Mutating a nanobody against a Halanaerobiaceae ferredoxin

Target, ferredoxin from Halanaerobiaceae: MCKKRLKLVFGPEIVGKPVTYNLIKKYDVIINVFQARVLPDEEGHMVLDIRGKNEESIKKSIKYLQSEGVMVDFLEKSISYNQDRCINCGACTGVCRSGALLMDQESWELIVDQDKCLLCEMCLSACSMKALSLELG

Starting nanobody, numbered sequentially like the target: QVQLVESGGGLVQPGGSLRLSCAASGFTLSDASMNWYRQVPGQGLEWVTSIYIGWDDFYADSVKGRFTVSRDNPKSTVSLQMNSLKPEDTGVYYCMANRFTKGIRYHWGQGTQVTVSS

However plausible they look, the structures and binding outcomes described here were predicted, not measured.

1. G103R ranked about level with the starting nanobody. The binder's G103, in CDR3, had only grazed the target's last residues, L136 and G137, and the arginine found no lasting partner despite its length and charge. The starting sequence remained the working design.

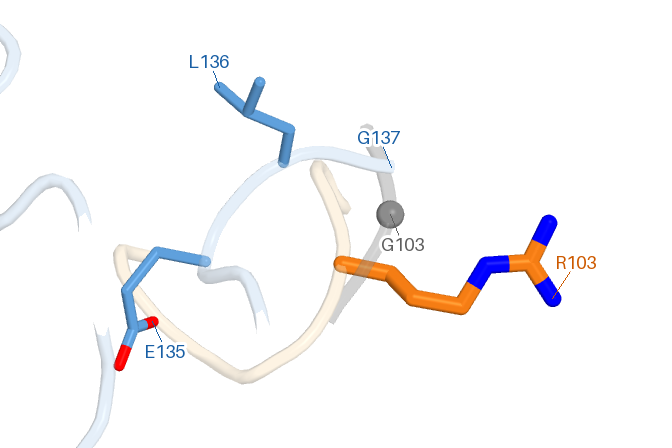
G103R near target E135, L136 and G137, with the old side chain in gray, the new one in orange and target residues in blue. The close-ups each come from a single predicted structure, whose polar contacts are dashed; the text follows the consensus of the predictions, so the two can differ.

2. S33N+T101R ranked higher and became the working design. In CDR1, asparagine kept the hydrogen bond that serine had made to target D73, while neither threonine nor arginine at CDR3 position 101 held a steady contact. Elsewhere, binder Y52 gained packing against target I62. The benefit may have been indirect, and it could not be assigned to either mutation alone.

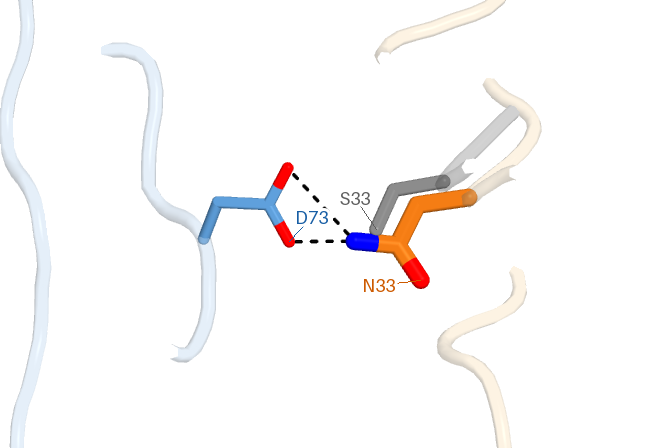
S33N beside target D73.

3. D56N+F100Y ranked far lower. Binder D56, in CDR2, had formed a salt bridge with K59 on a target helix, and F100, in CDR3, had rested against the target's strand residues K7 and D73. The variant could not be placed reliably on the target. Losing the charge that paired with the lysine was a plausible cause, though the added hydroxyl at position 100 may also have mattered.

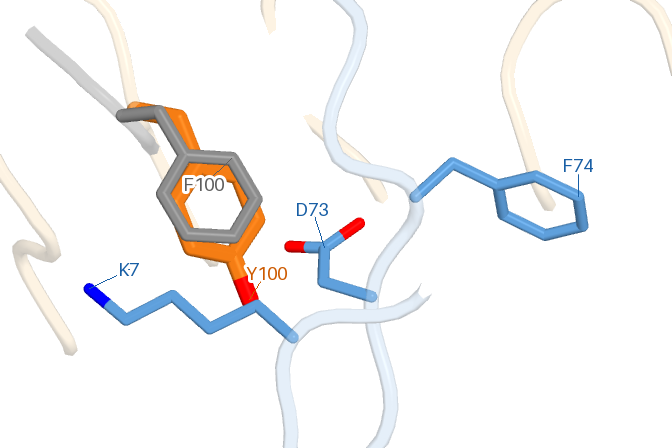
F100Y overlaid on the earlier design's pose, with target K7, D73 and F74.

4. With N35E, the design ranked lower. Binder N35, in CDR1, had only brushed target Q66, and the variant had no dependable pose. So faint a contact explained little, although glutamate may have brought a charge into a place with nothing to balance it.

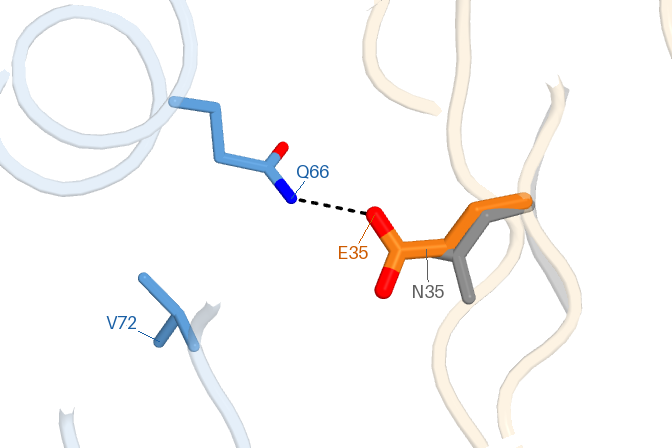
N35E with target Q66 and V72.

5. Y52F+N98E ranked much lower and left the binding geometry uncertain. The binder's Y52, in CDR2, had packed against target I62, V72 and F74 and hydrogen-bonded to Q66 and the V72 backbone. Binder N98, in CDR3, had hydrogen-bonded to target D73. Phenylalanine lacks tyrosine's hydroxyl, and glutamate would set one negative charge beside another, so either mutation could have done harm.

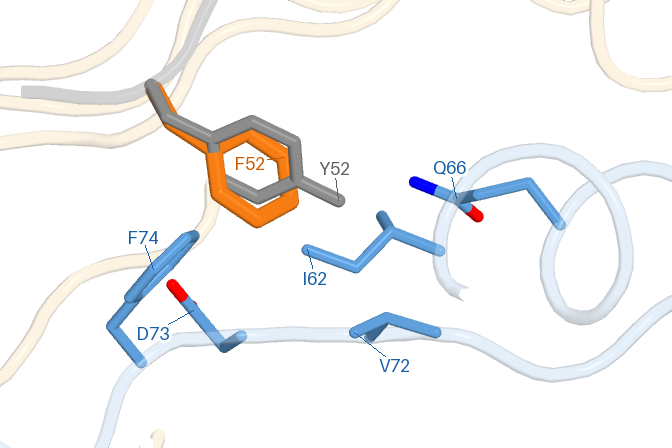
Y52F overlaid on the earlier design's pose, among target I62, Q66, V72, D73 and F74.

6. The variant N35H+S50G ranked far lower. Binder S50, in CDR2, had hydrogen-bonded to target Q66, with binder N35 close by. Glycine removed the serine hydroxyl while histidine added bulk near the same glutamine, but without a trustworthy pose either explanation remained a guess.

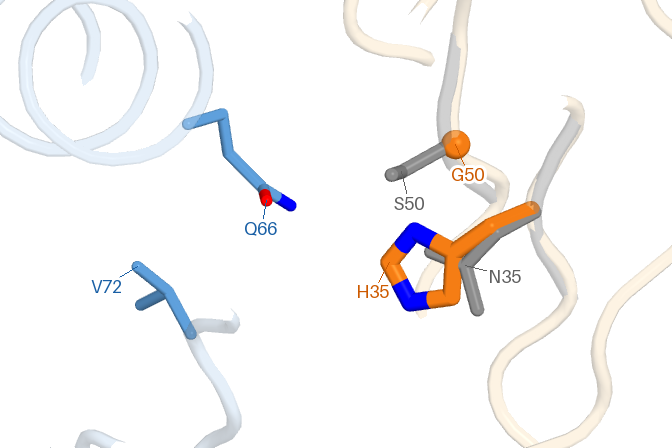
N35H+S50G overlaid on the earlier design's pose, with target Q66 and V72.

7. Y52R ranked far lower than the working design. No convincing complex emerged, and this time the loss could be traced to one binder position. Arginine can donate hydrogen bonds, but its flexible, charged side chain was probably a poor substitute for an aromatic ring against the hydrophobic target residues I62, V72 and F74.

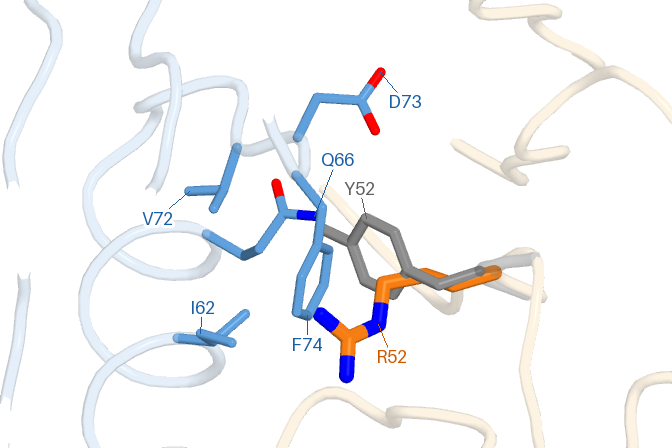
Y52R overlaid on the earlier design's pose, with target I62, Q66, V72, D73 and F74.

8. S50Y+D56Y ranked much lower, and its placement on the target was unresolved. Large rings replaced two small CDR2 side chains that had supplied a hydrogen bond to target Q66 and a salt bridge to target K59. Crowding, loss of those polar contacts, or both may have been responsible.

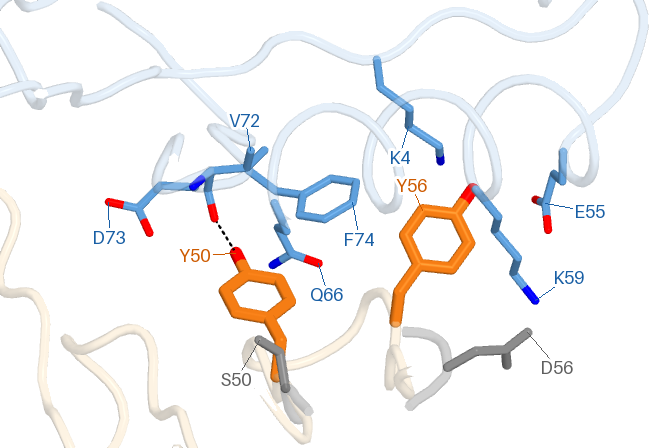
S50Y+D56Y with target K4, E55, K59, Q66, V72, D73 and F74.

9. W55Y ranked higher and was carried forward. The CDR2 tryptophan had lain against target K4, E55, K59 and F74. Tyrosine kept those neighbors, reached target I62 and added a hydrogen bond to target E55, while binder F58 gained packing on target K63. A smaller ring with a polar tip appeared to suit this patch of mixed hydrophobic and charged residues.

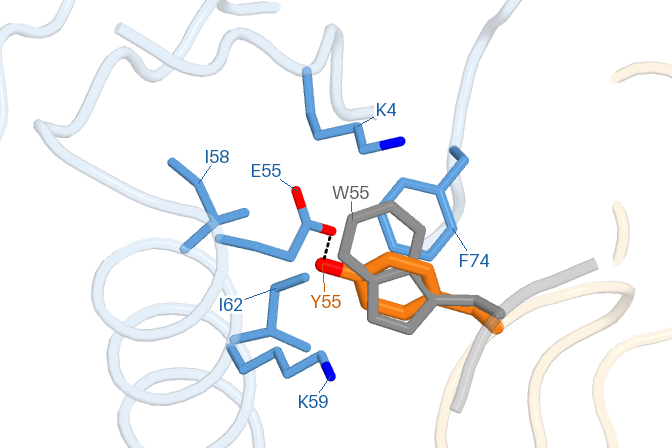
W55Y among target K4, E55, I58, K59, I62 and F74.

10. Y55W+F100L ranked lower. In this model the restored tryptophan made the same contacts as tyrosine, including the hydrogen bond. The visible losses were in CDR3. Binder F100 had packed on target K7, V9 and D73 and hydrogen-bonded to D73 through its backbone, whereas leucine only skimmed target D73, L75 and G137. Binder Y106 also let go of target E43, although binder W108 gained contact with target M71. The contacts pointed toward position 100 without isolating it.

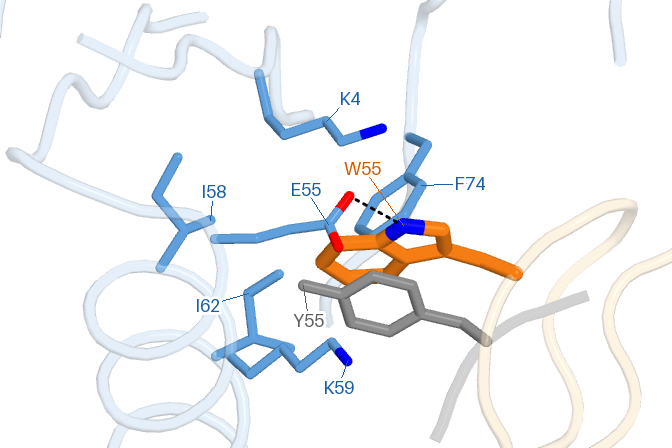
Y55W among target K4, E55, I58, K59, I62 and F74.

11. K102Y moved the design lower in the ranking. The CDR3 lysine had no steady partner, while tyrosine packed against target L134 and G137 and made a backbone-to-backbone hydrogen bond with G137. Binder N98 also gained a hydrogen bond to target D73. However, binder R99 lost its salt bridge to D73, and binder F100 came away from target K7 and V9. Contacts with the target's tail seemed a poor exchange for those on its strands.

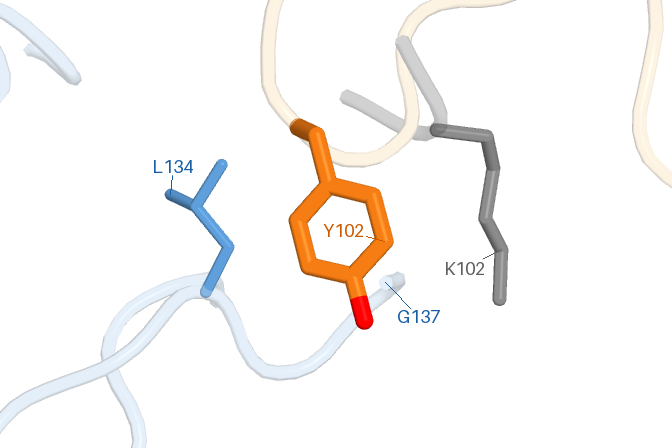
K102Y with target L134 and G137, the earlier binder overlaid on the new pose.

12. G54S ranked far lower and gave no reliable pose. This CDR2 glycine had made no lasting contact with the target, so the contacts offered no explanation. Glycine allows backbone angles that other residues resist, and the loop may have needed it to present binder Y52, Y55 and D56.

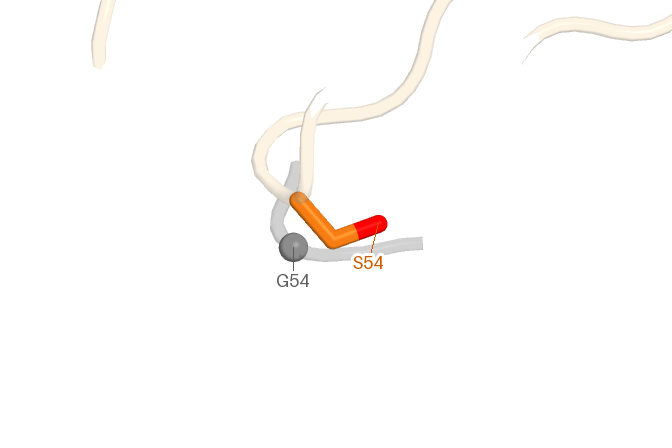
G54S overlaid on the earlier design's pose, with no target residue near enough to draw.

13. F58G+F100W+R105L ranked much lower. Binder F58, in CDR2, had covered K59, I62 and K63 on the target helix. In CDR3, F100 had sat on the target's strands and R105 had formed a salt bridge with target E43. The variant removed one ring, enlarged another and erased a charge, and with no credible complex their effects could not be separated.

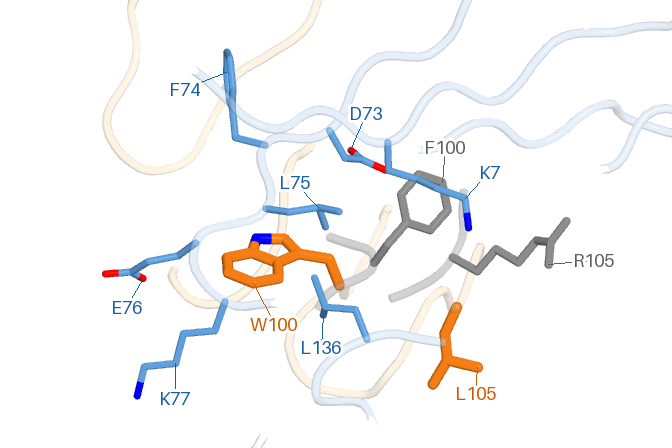
F100W+R105L with target K7, D73, F74, L75, E76, K77 and L136.

14. F100L on its own ranked lower. Leucine kept only a glancing contact with target D73, giving up the backbone hydrogen bond and the packing on target K7 and V9. Binder R99 lost its salt bridge to D73, and binder Y106 its packing on target E43. In this setting the phenylalanine appeared to hold much of CDR3 in place, which supported the reading of variant 10.

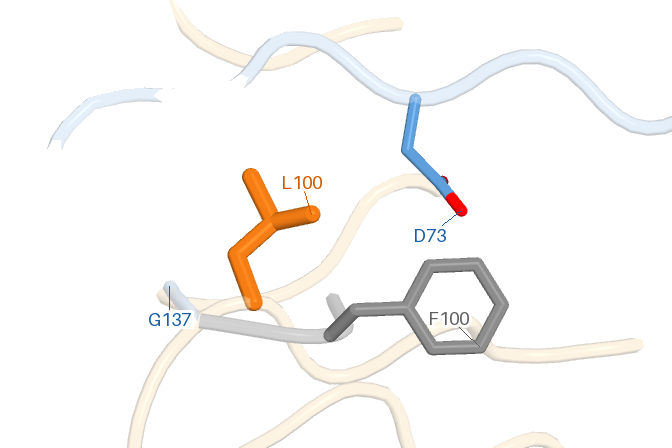
F100L with target D73 and G137, the earlier binder overlaid on the new pose.

15. F58L+F100L+I104V ranked higher and became the working design. This time binder L100 nestled against target K7, V9, M71, V72 and D73, with its backbone hydrogen-bonded to K7 and D73. Also in CDR3, V104 packed on target V9 and H45, where isoleucine had made no steady contact. Binder L58 preserved the helix contacts of phenylalanine, though binder Y52 lost its hold on target V72. Since F100L alone had ranked lower, one or both companions mattered, perhaps because the smaller valine let the loop settle differently.

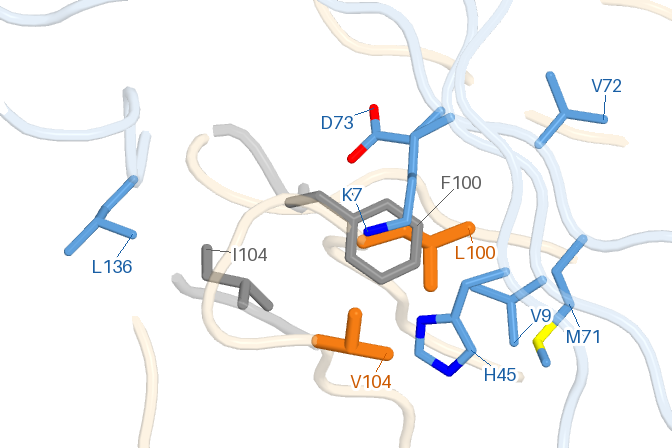
F100L+I104V with target K7, V9, H45, M71, V72, D73 and L136.

16. M34V+D56E left the ranking essentially unchanged and was not kept. CDR1 position 34 had no steady target contact with either residue. Binder E56 preserved the salt bridge to target K59 but lay near the like charge of target E55. New hydrogen bonds joined binder N35 to target Q66 and the binder Y59 backbone to target K63, so small gains and costs may have cancelled.

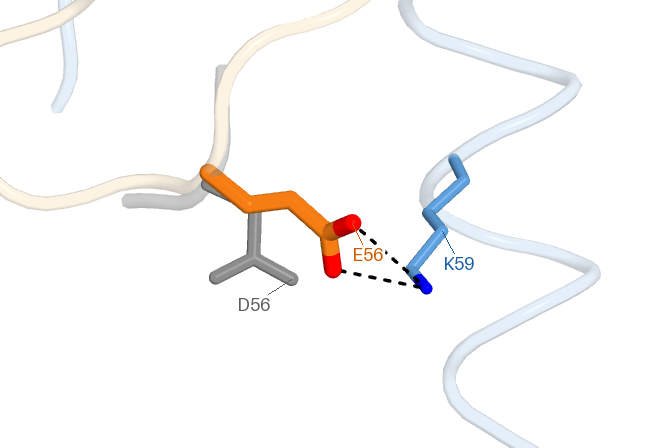
D56E beside target K59.

17. D56E+K102Y ranked higher, and both mutations were carried forward. Binder E56 again paired with target K59 while sitting near target E55. Binder K102 had by now been packing on target L134, whereas tyrosine merely grazed target E135. These contacts did not explain the gain. K102Y had ranked lower in an earlier design and D56E had been part of a neutral pair, suggesting that the surrounding sequence mattered.

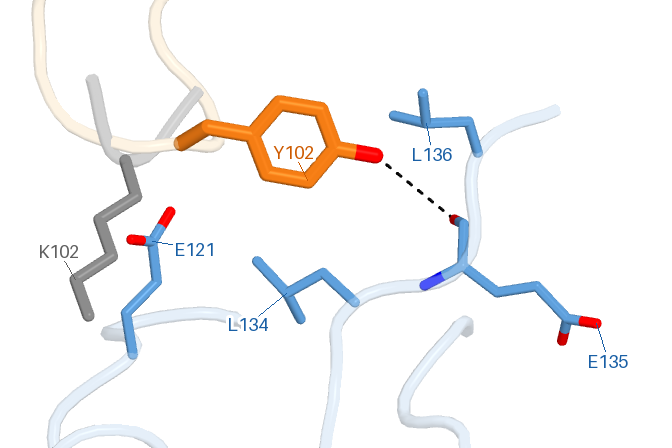
K102Y near target E121, L134, E135 and L136.

18. Y59R+N98I+R99L ranked far lower. CDR2 position 59 stayed in marginal contact with target K63, but in CDR3, replacing R99 removed the salt bridge to target D73. Binder I98 and N33 now packed against that aspartate without offering a countercharge. Binder L100 also lost its packing on target K7 and V9 and its backbone hydrogen bond to K7. Loss of the arginine was the likeliest cause, although it was never tested alone.

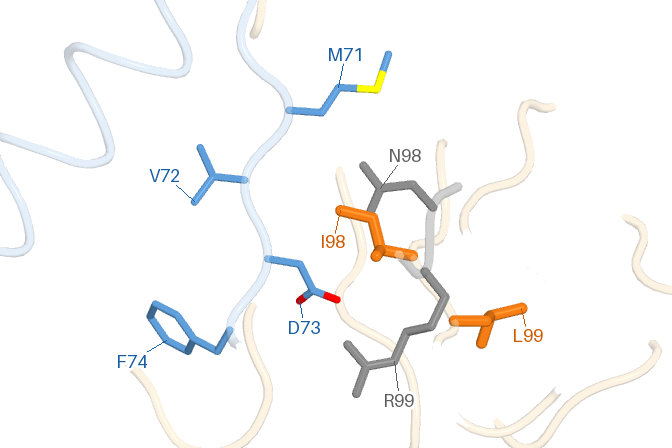
N98I+R99L with target M71, V72, D73 and F74.

The best design overall was variant 17, which ranked far higher than the start and had a confidently predicted interface. It carried S33N+W55Y+D56E+F58L+F100L+T101R+K102Y+I104V.

Final sequence: QVQLVESGGGLVQPGGSLRLSCAASGFTLSDANMNWYRQVPGQGLEWVTSIYIGYEDLYADSVKGRFTVSRDNPKSTVSLQMNSLKPEDTGVYYCMANRLRYGVRYHWGQGTQVTVSS

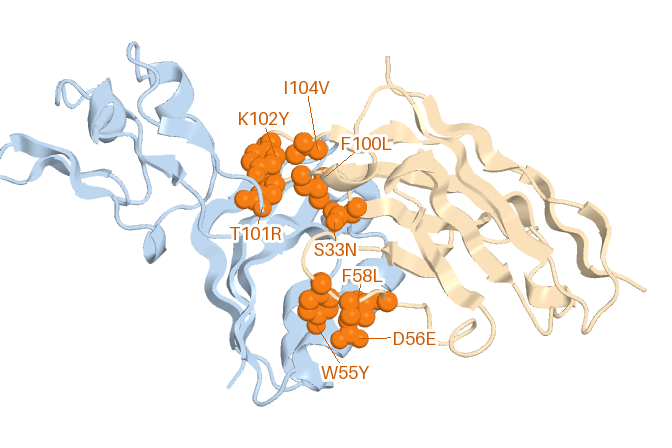
The whole final complex, with the target in pale blue, the binder in pale orange and the side chains that differ from the start as orange spheres.

The predictions favored a binder that held the target's helix with CDR2 and its strands with CDR3. On the helix side, that meant tyrosine at binder position 52, contacting target Q66 and F74, and a small polar residue at 50, also bonded to Q66. Tyrosine at binder position 55 combined packing with a hydrogen bond to target E55. Either acidic residue at 56 could pair with target K59, and phenylalanine or leucine at 58 could cover target I62 and its neighbors. The binder's framework residues W47 and D61 added packing and a salt bridge at target K63, though neither was varied.

On the strands, the favored design met target D73 with a hydrogen bond from N33, a salt bridge from R99 and the backbone of L100. The binder's hydrophobic L100 and V104 covered the area around target V9, with leucine favored only alongside the mutations of variant 15. Binder M96 and Y106 packed on target M71, Y106 also bonded to target E43, and binder R101 ultimately paired with target E76.

The predictions disfavored replacing binder G54 with serine, putting arginine at 52 or glutamate at 35, and trading strand contacts for the target's tail. They also argued against removing the charges at binder positions 56 and 99 or the side chains at 50 and 58, although that evidence came only from combined mutations.